# Recognition of a HEPN Domain-Containing Protein by a Helical Minibinder

The target was a HEPN domain-containing protein, or possibly one domain of it.

Target sequence: MRKLGFLNKLHREGTIRIVEPSVQVQEAYRKKSESYLASAKILFENGRLEETVSMAYYSMYYMVLPLLFATGIKCENHSGAMILLKSLYGIDNARIAAAKRDRIDKQYYVDFAITAEDVRDSIEEAEAFCADLFDYMERLHQGDISRLREEATRLLEGPPG

Starting minibinder, 79 residues: GIGDIYELAYQGRYREALELAEEAYENGDYPAEDMARALEAALDYSYEDAANGRDSPESREVFKRLYVFYVYATYFPKN

Modelled complex:
Amino acid sequence: MRKLGFLNKLHREGTIRIVEPSVQVQEAYRKKSESYLASAKILFENGRLEETVSMAYYSMYYMVLPLLFATGIKCENHSGAMILLKSLYGIDNARIAAAKRDRIDKQYYVDFAITAEDVRDSIEEAEAFCADLFDYMERLHQGDISRLREEATRLLEGPPG
Amino acid sequence: GIGDIYELAYQGRYREALELAEEAYENGDYPAEDMARALEAALDYSYEDAANGRDSPESREVFKRLYVFYVYATYFPKN
Repeated sequence: MRKLGFLNKLHREGTIRIVEPSVQVQEAYRKKSESYLASAKILFENGRLEETVSMAYYSMYYMVLPLLFATGIKCENHSGAMILLKSLYGIDNARIAAAKRDRIDKQYYVDFAITAEDVRDSIEEAEAFCADLFDYMERLHQGDISRLREEATRLLEGPPG
Repeated sequence: GIGDIYELAYQGRYREALELAEEAYENGDYPAEDMARALEAALDYSYEDAANGRDSPESREVFKRLYVFYVYATYFPKN
């Protein structure tokens, strides 16, 4: 399925919606991301490698949500959020897509090899990704937000008639 | 003391503030809430510098490191 066509489908279905931003909701998503990152550290230190990979991925995903919401987008689909990250903000989504695949592989393929070194790398990648998004969000001004909301409308609803 | 972290951050010396904070954290030198407030101040000063055009690739990198350290210091206090 073409990536932009998939966004239009999700929008038509109500899975992606344009909403009013809320500082409280944005902060709540960020705090949830931070909690997942802390959980990844705890699980790693206790040898829970598969669970660590999952928490690292969730920390990244929950840092995308405050960015989307800051520009007035609610998205209830993981793939949709990743497509928006690239298509709307121009932020490379390969890092979070790889983390999502890694979580899925370990969840459904019990023979998949997993090492402490690979899992430590997953934590470091989640740390870098979350910090990059936090820095990006902190630099957004109202003019940027207005421009991004207009672009989101065009992207989700297609070209004006 | 903890005041040294605030002073370094106020002067825009964020890398030094972070390094001092990391050392103090490892040693357990300050209560967790005092450390958190010092790190929040450093993040705020760095943001204000960026808003006033005193931003650089190096300062952005230090800002991101301050953020990650702040998260861990908040969740895993030594005191």

The site lay on target helices and combined nonpolar residues, including Leu37, Ala38, Ile42, Met63, Ala131 and Phe134, with many charged ones, mostly acidic. The binder addressed it chiefly through helix 4, helped by helix 3 and loop residues. All structures and binding outcomes described here were computed rather than measured. Each design was made from, and compared with, the best one so far, called the template.

## 1. Arg60His, Val71Glu and Phe76Met

On this prediction, Arg60His, Val71Glu and Phe76Met together would make binding far weaker. No reliable complex emerged. In the template, Arg60 formed a salt bridge with target Asp135, Val71 rested against target Glu34, and Phe76 covered target Ala38, Lys41 and Ile42. A glutamate facing Glu34 may have been repelled, although the substitutions could not be judged separately.

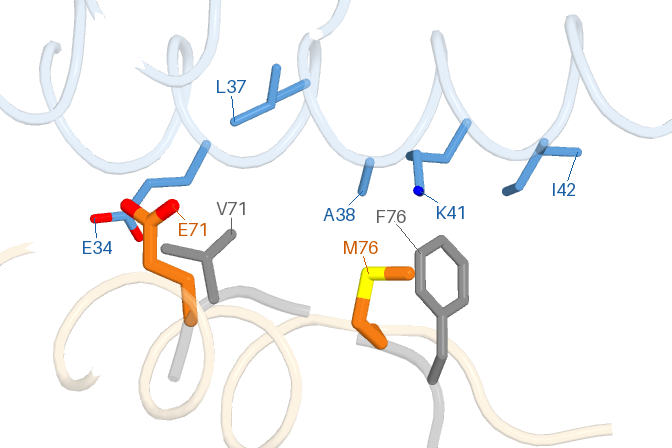
Phe76Met and Val71Glu laid onto the template's pose near target Glu34, Ala38, Lys41 and Ile42, with old side chains gray, new ones orange and target residues blue. Throughout, dashed lines are the polar contacts of just the one model drawn; only those that persist from model to model count as bonds in the text.

## 2. Arg60Asn, Tyr72Arg and Tyr75Asp

The Arg60Asn, Tyr72Arg and Tyr75Asp variant, set against the template, was predicted to be a far weaker binder. Its placement was uncertain. Tyr72 had lain against target Leu37 and Lys41 and hydrogen-bonded to Glu127, while Tyr75 covered target Glu34, Ser35 and Ala38. Exchanging both rings for charges probably cost packing, on top of removing the Arg60 salt bridge.

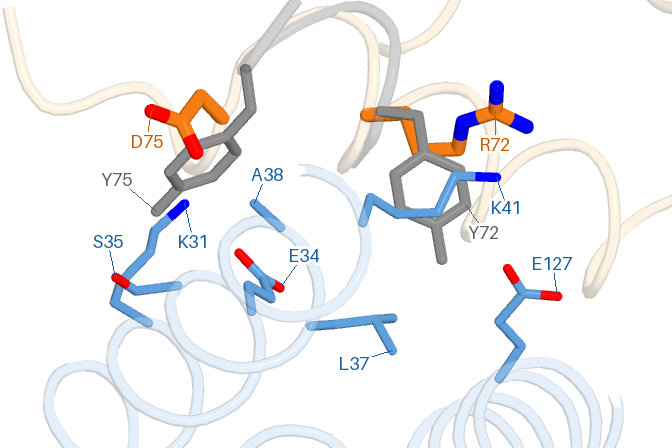
Tyr72Arg and Tyr75Asp laid onto the template's pose near target Glu34, Leu37, Lys41 and Glu127.

## 3. Lys64His and Phe76Met

Lys64His with Phe76Met was predicted to disfavor complex formation strongly. Lys64, in helix 4, had paired with target Asp132 and lain along Ala131 and Asp135. The shorter, largely neutral histidine seemed a poor substitute, but with no dependable structure and loop position 76 also changed, the cause remained open.

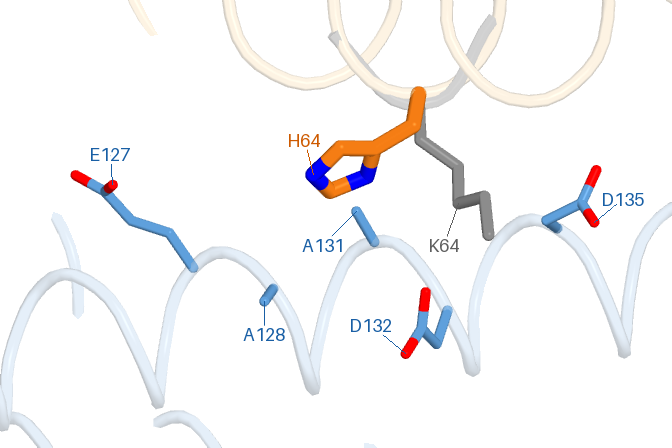
Lys64His laid onto the template's pose near target Ala131, Asp132 and Asp135.

## 4. Tyr67Leu

As modelled, Tyr67Leu would make binding far weaker. Tyr67, in helix 4, had packed against target Glu34, Met63, Ala131 and Phe134 and hydrogen-bonded to Glu34. The leucine variant found no well-defined binding mode, suggesting that hydrophobicity alone could not replace the ring and its hydroxyl.

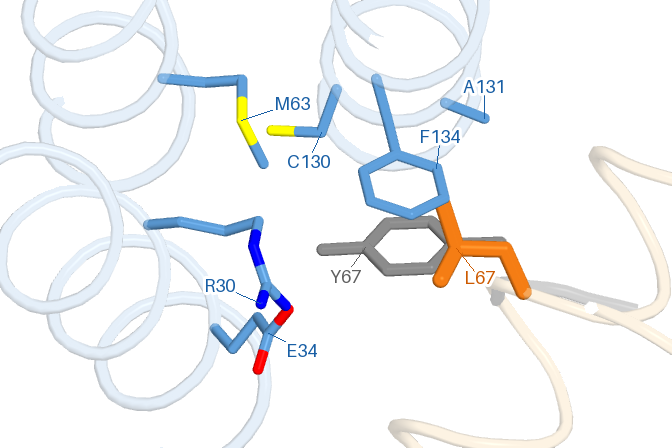
Tyr67Leu laid onto the template's pose near target Glu34, Met63, Ala131 and Phe134.

## 5. Phe76Ile

The Phe76Ile variant was a stronger predicted binder than the template and replaced it. Isoleucine kept this loop position's contacts with target Ala38, Lys41 and Ile42. Nearby, Tyr72 gained packing against target Ala38, and Tyr75 a hydrogen bond to target Glu34. The smaller side chain may have let these tyrosines settle closer.

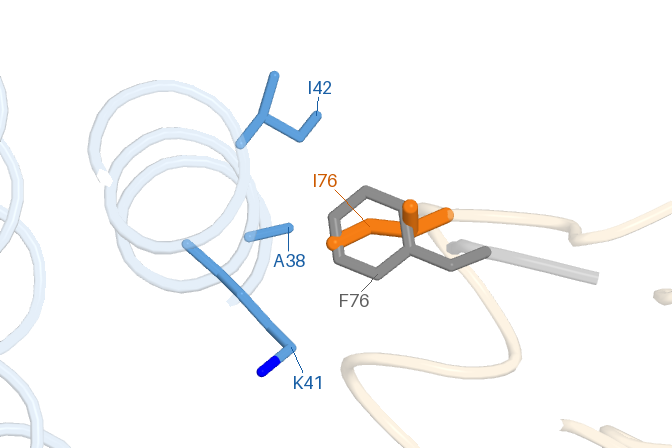
Phe76Ile beside target Ala38, Lys41 and Ile42.

## 6. Lys64His

Lys64His alone was computed to disfavor complex formation strongly. No trustworthy pose remained, so this substitution could have sufficed for the loss in design 3. Lysine's reach and charge, which supported the salt bridge to target Asp132, appeared important.

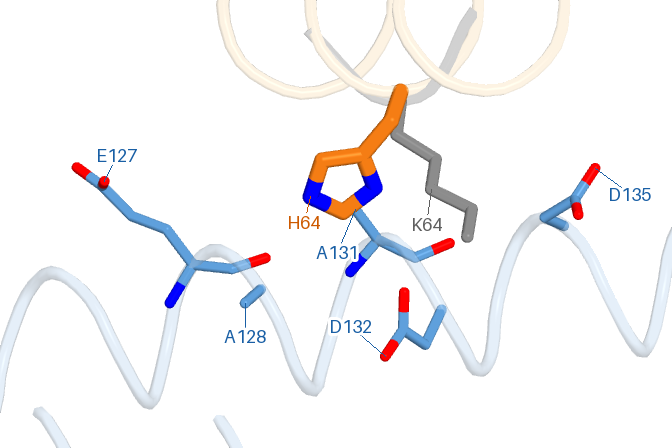
Lys64His laid onto the template's pose near target Glu127, Ala131, Asp132 and Asp135.

## 7. Tyr67Arg and Tyr72Arg

On this prediction, Tyr67Arg with Tyr72Arg would weaken binding greatly. The binder could not be placed reliably. Although the tyrosines had hydrogen-bonded to acidic partners, target Glu34 and Glu127, arginines presumably suited the adjoining nonpolar surface poorly.

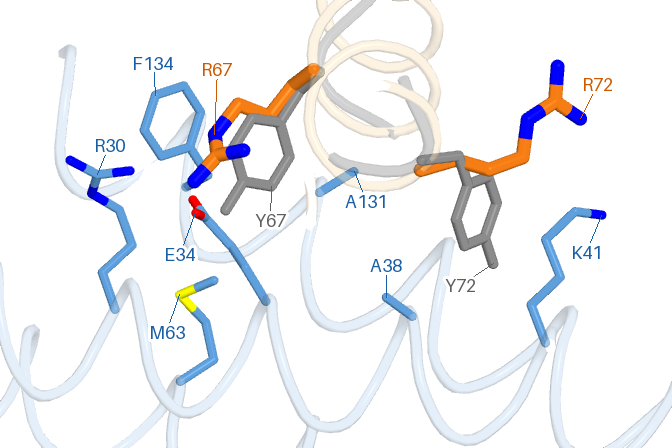
Tyr67Arg and Tyr72Arg laid onto the template's pose near target Glu34, Lys41, Met63 and Phe134.

## 8. Tyr67Ile

Against the template, the Tyr67Ile variant was a far weaker predicted binder. Its bound position was unresolved. Like leucine, isoleucine offered no side-chain hydrogen bond to target Glu34 and probably covered target Met63 and Phe134 less well.

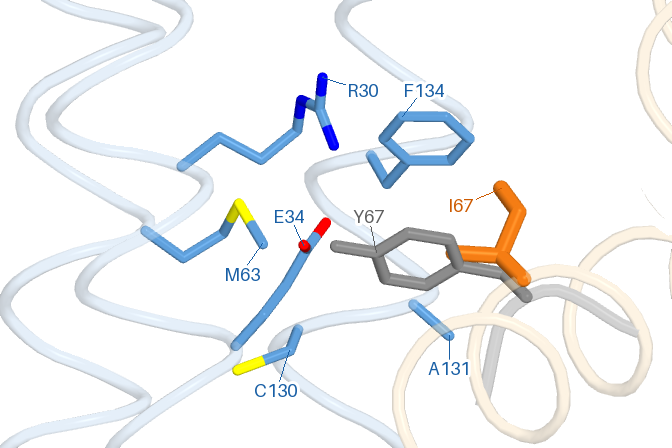
Tyr67Ile laid onto the template's pose near target Glu34, Met63, Ala131 and Phe134.

## 9. Glu40Arg, Phe63Asn and Ile76Tyr

Glu40Arg, Phe63Asn and Ile76Tyr together were predicted to favor complex formation, and all were carried forward. Tyr76 packed against target Lys41, Ile42 and Glu45 and hydrogen-bonded to Glu45. Asn63 gave up phenylalanine's packing on target Phe134, Asp135 and Glu138, but binder Tyr47 now reached Phe134 and hydrogen-bonded to Asp135. In helix 3, Arg40 replaced a glutamate without steady contact and approached target Arg30, an apparently unfavorable pairing. The new hydrogen bonds may have outweighed these costs, though no substitution was isolated.

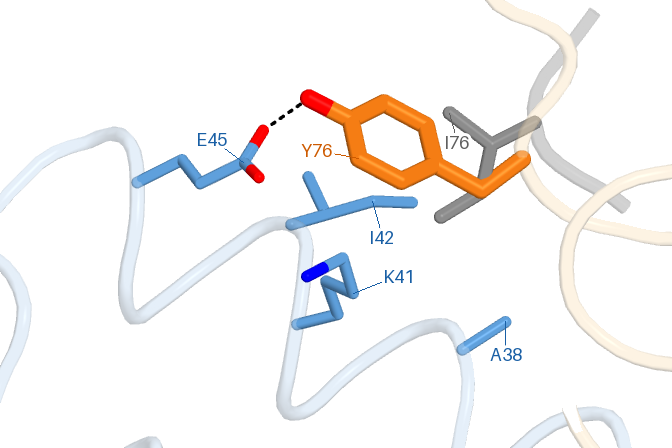
Ile76Tyr beside target Ala38, Lys41, Ile42 and Glu45.

## 10. Arg40Glu, Tyr67Trp and Tyr72Val

As computed, Arg40Glu, Tyr67Trp and Tyr72Val would make binding far weaker. No convincing complex formed, despite removal of the like charge near target Arg30. Tryptophan may have fitted poorly in Tyr67's place, and valine could not reproduce Tyr72's hydrogen bond to target Glu127.

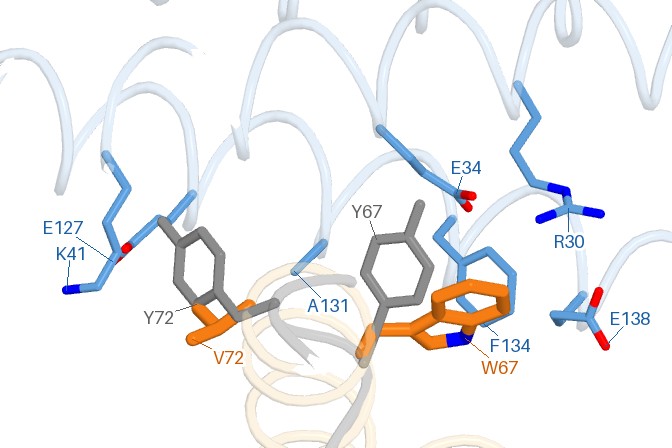
Tyr67Trp and Tyr72Val laid onto the template's pose near target Glu34, Lys41, Glu127 and Phe134.

## 11. Leu43His, Tyr47Phe and Tyr76Arg

The Leu43His, Tyr47Phe and Tyr76Arg variant was modelled as a weaker binder than the template. In helix 3, His43 packed against target Phe134, which leucine had only grazed, and hydrogen-bonded to target Asp135. Phe47 lost tyrosine's bond to that aspartate and traded target Phe134 for Arg139. Arg76 made no lasting contact, and binder Lys78 lost its salt bridge to target Glu45. These losses apparently exceeded the gains, which included a hydrogen bond from Tyr75 to the backbone of target Lys31.

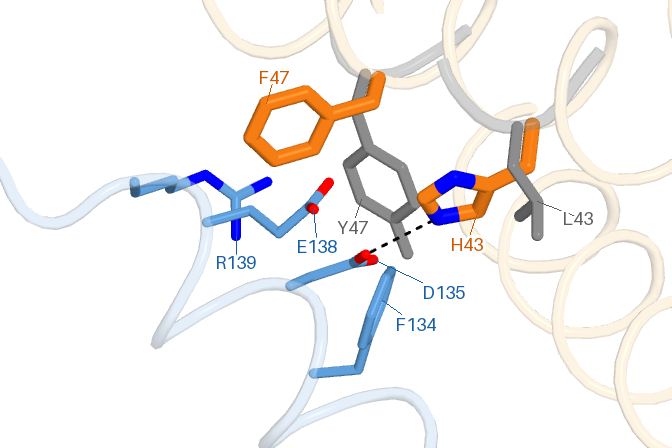
Tyr47Phe and Leu43His near target Phe134, Asp135, Glu138 and Arg139, with the template laid onto the new pose.

## 12. Asn63Ser and Phe69Leu

Asn63Ser with Phe69Leu was expected to favor complex formation, and this design became the template. Asn63 had only brushed target Arg139, and neither Ser63 nor either residue at position 69 touched the target steadily. Binder Arg60 gained packing against target Asp135, but the contacts did not otherwise explain the benefit of these helix 4 substitutions.

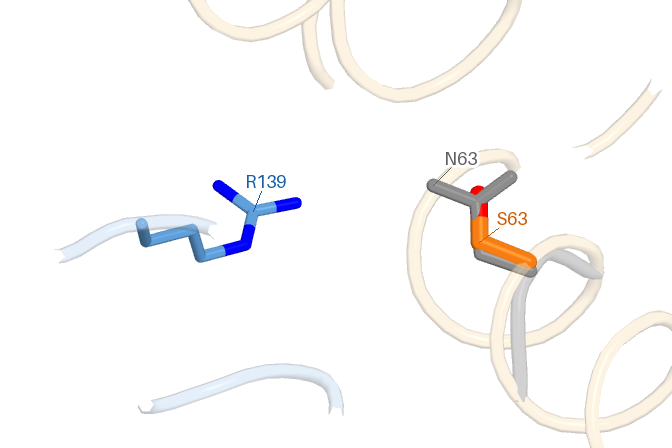
Asn63Ser shown with target Arg139.

## 13. Lys64Asn and Tyr76Glu

On this prediction, Lys64Asn with Tyr76Glu would weaken binding greatly. The bound arrangement was uncertain. Asparagine could not form a salt bridge with target Asp132, while glutamate removed a packing ring and may have been repelled by target Glu45.

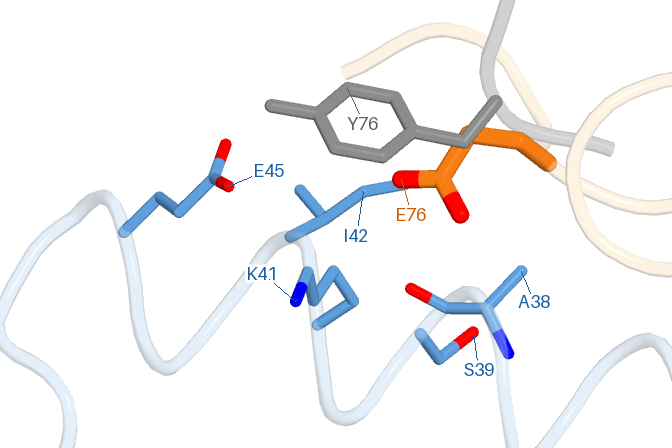
Tyr76Glu laid onto the template's pose near target Lys41, Ile42 and Glu45.

## 14. Tyr67Arg and Tyr75Gln

The Tyr67Arg and Tyr75Gln variant was a far weaker predicted binder than the template. Both tyrosines had packed against and hydrogen-bonded to target Glu34. No reliable pose survived their replacement, perhaps because flexible polar chains could not supply the same flat surfaces.

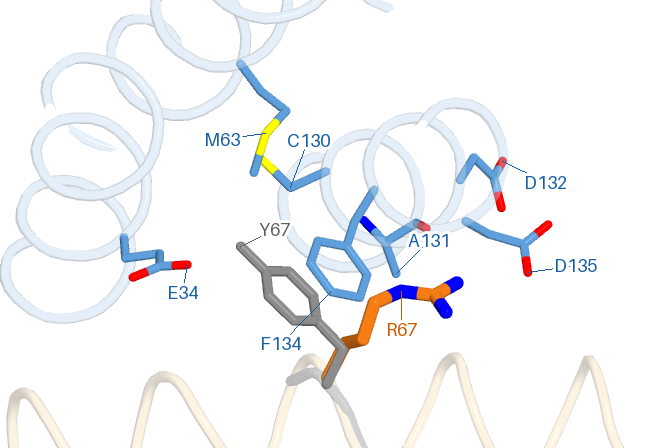
Tyr67Arg laid onto the template's pose near target Glu34, Met63, Ala131 and Phe134.

## 15. Ala50Val

Ala50Val was predicted to leave complex formation essentially unaffected and was not retained. Valine, in helix 3, packed against target Arg139, which alanine had scarcely reached. Extra contact with a flexible, charged side chain seemed to be worth little.

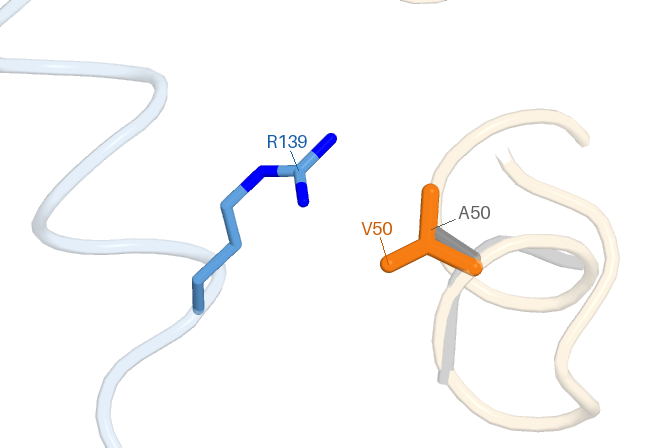
Ala50Val beside target Arg139.

## 16. Lys64Trp and Tyr76Asp

As modelled, Lys64Trp with Tyr76Asp would make binding far weaker. Trp64 kept contact with target Ala131 but lost Asp132 and Asp135, and Asp76 had no steady partner. The salt bridge from Lys78 to target Glu45 also disappeared. New contacts from binder Tyr75 and Pro77 to target Lys31 and Ile42, respectively, apparently did not compensate.

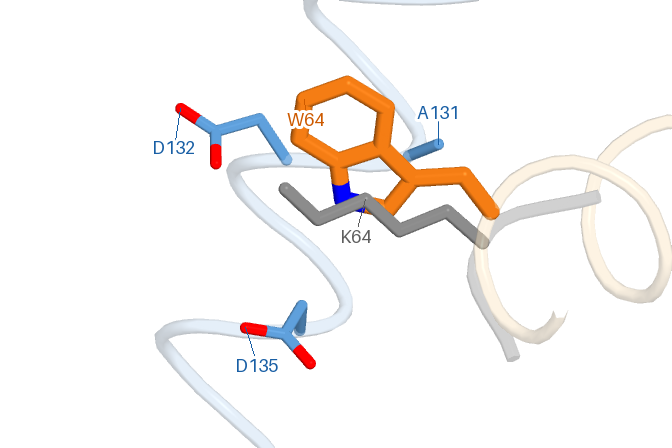
Lys64Trp beside target Ala131, Asp132 and Asp135.

## 17. Tyr47Met

The Tyr47Met variant, set against the template, was a weaker predicted binder. Methionine still lay against target Phe134 and Glu138 but lost the packing and hydrogen bond to Asp135. Binder Leu43 gained contact with Phe134, while binder Arg60 lost its packing and salt bridge with Asp135. The tyrosine may therefore have organized the polar network around that aspartate.

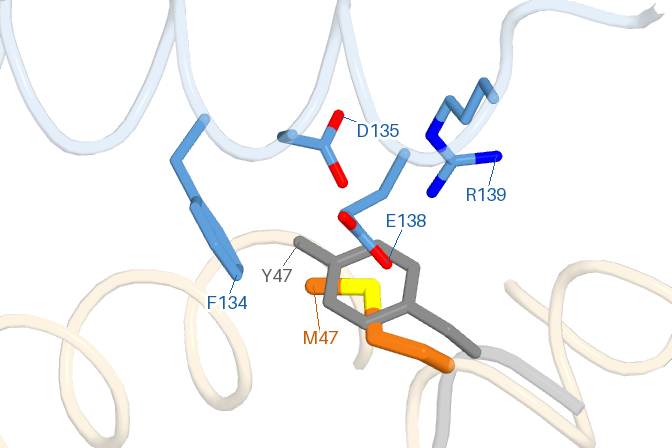
Tyr47Met beside target Phe134, Asp135, Glu138 and Arg139.

## The resulting design

Design 12 was the best overall, with far stronger predicted binding than the start and a confidently modelled interface. Its net substitutions were Glu40Arg, Phe63Ser, Phe69Leu and Phe76Tyr.

Final sequence: GIGDIYELAYQGRYREALELAEEAYENGDYPAEDMARALRAALDYSYEDAANGRDSPESREVSKRLYVLYVYATYYPKN

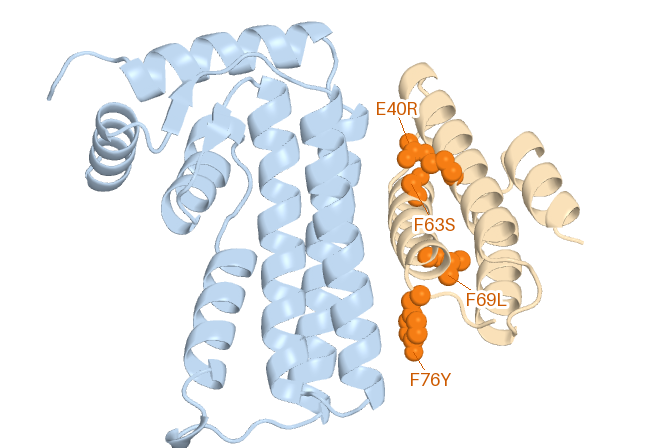
The whole final complex, with the target pale blue, the binder pale orange and side chains differing from the start as orange spheres.

## What the target asked of a binder

The predictions favored tyrosines along binder helix 4, with rings covering nonpolar surface and hydroxyls meeting target glutamates. The evidence was clearest for Tyr67, since Tyr72 and Tyr75 were changed only in combinations. They also favored a long cation, Lys64, opposite target Asp132, and Tyr47 with Arg60 at target Asp135. At binder position 76, isoleucine improved on phenylalanine, and the best design used tyrosine to reach target Glu45. Binder position 63 could be small and polar in that setting.

The predictions argued against aliphatic replacements for Tyr67, methionine for Tyr47 and removal of the Lys64 charge. Designs with charged residues at binder positions 67, 71, 72, 75 or 76 also fared worse, though each carried other substitutions. Overall, the favored side chains both packed against the target and offered a hydrogen bond or positive charge to one of its carboxylates.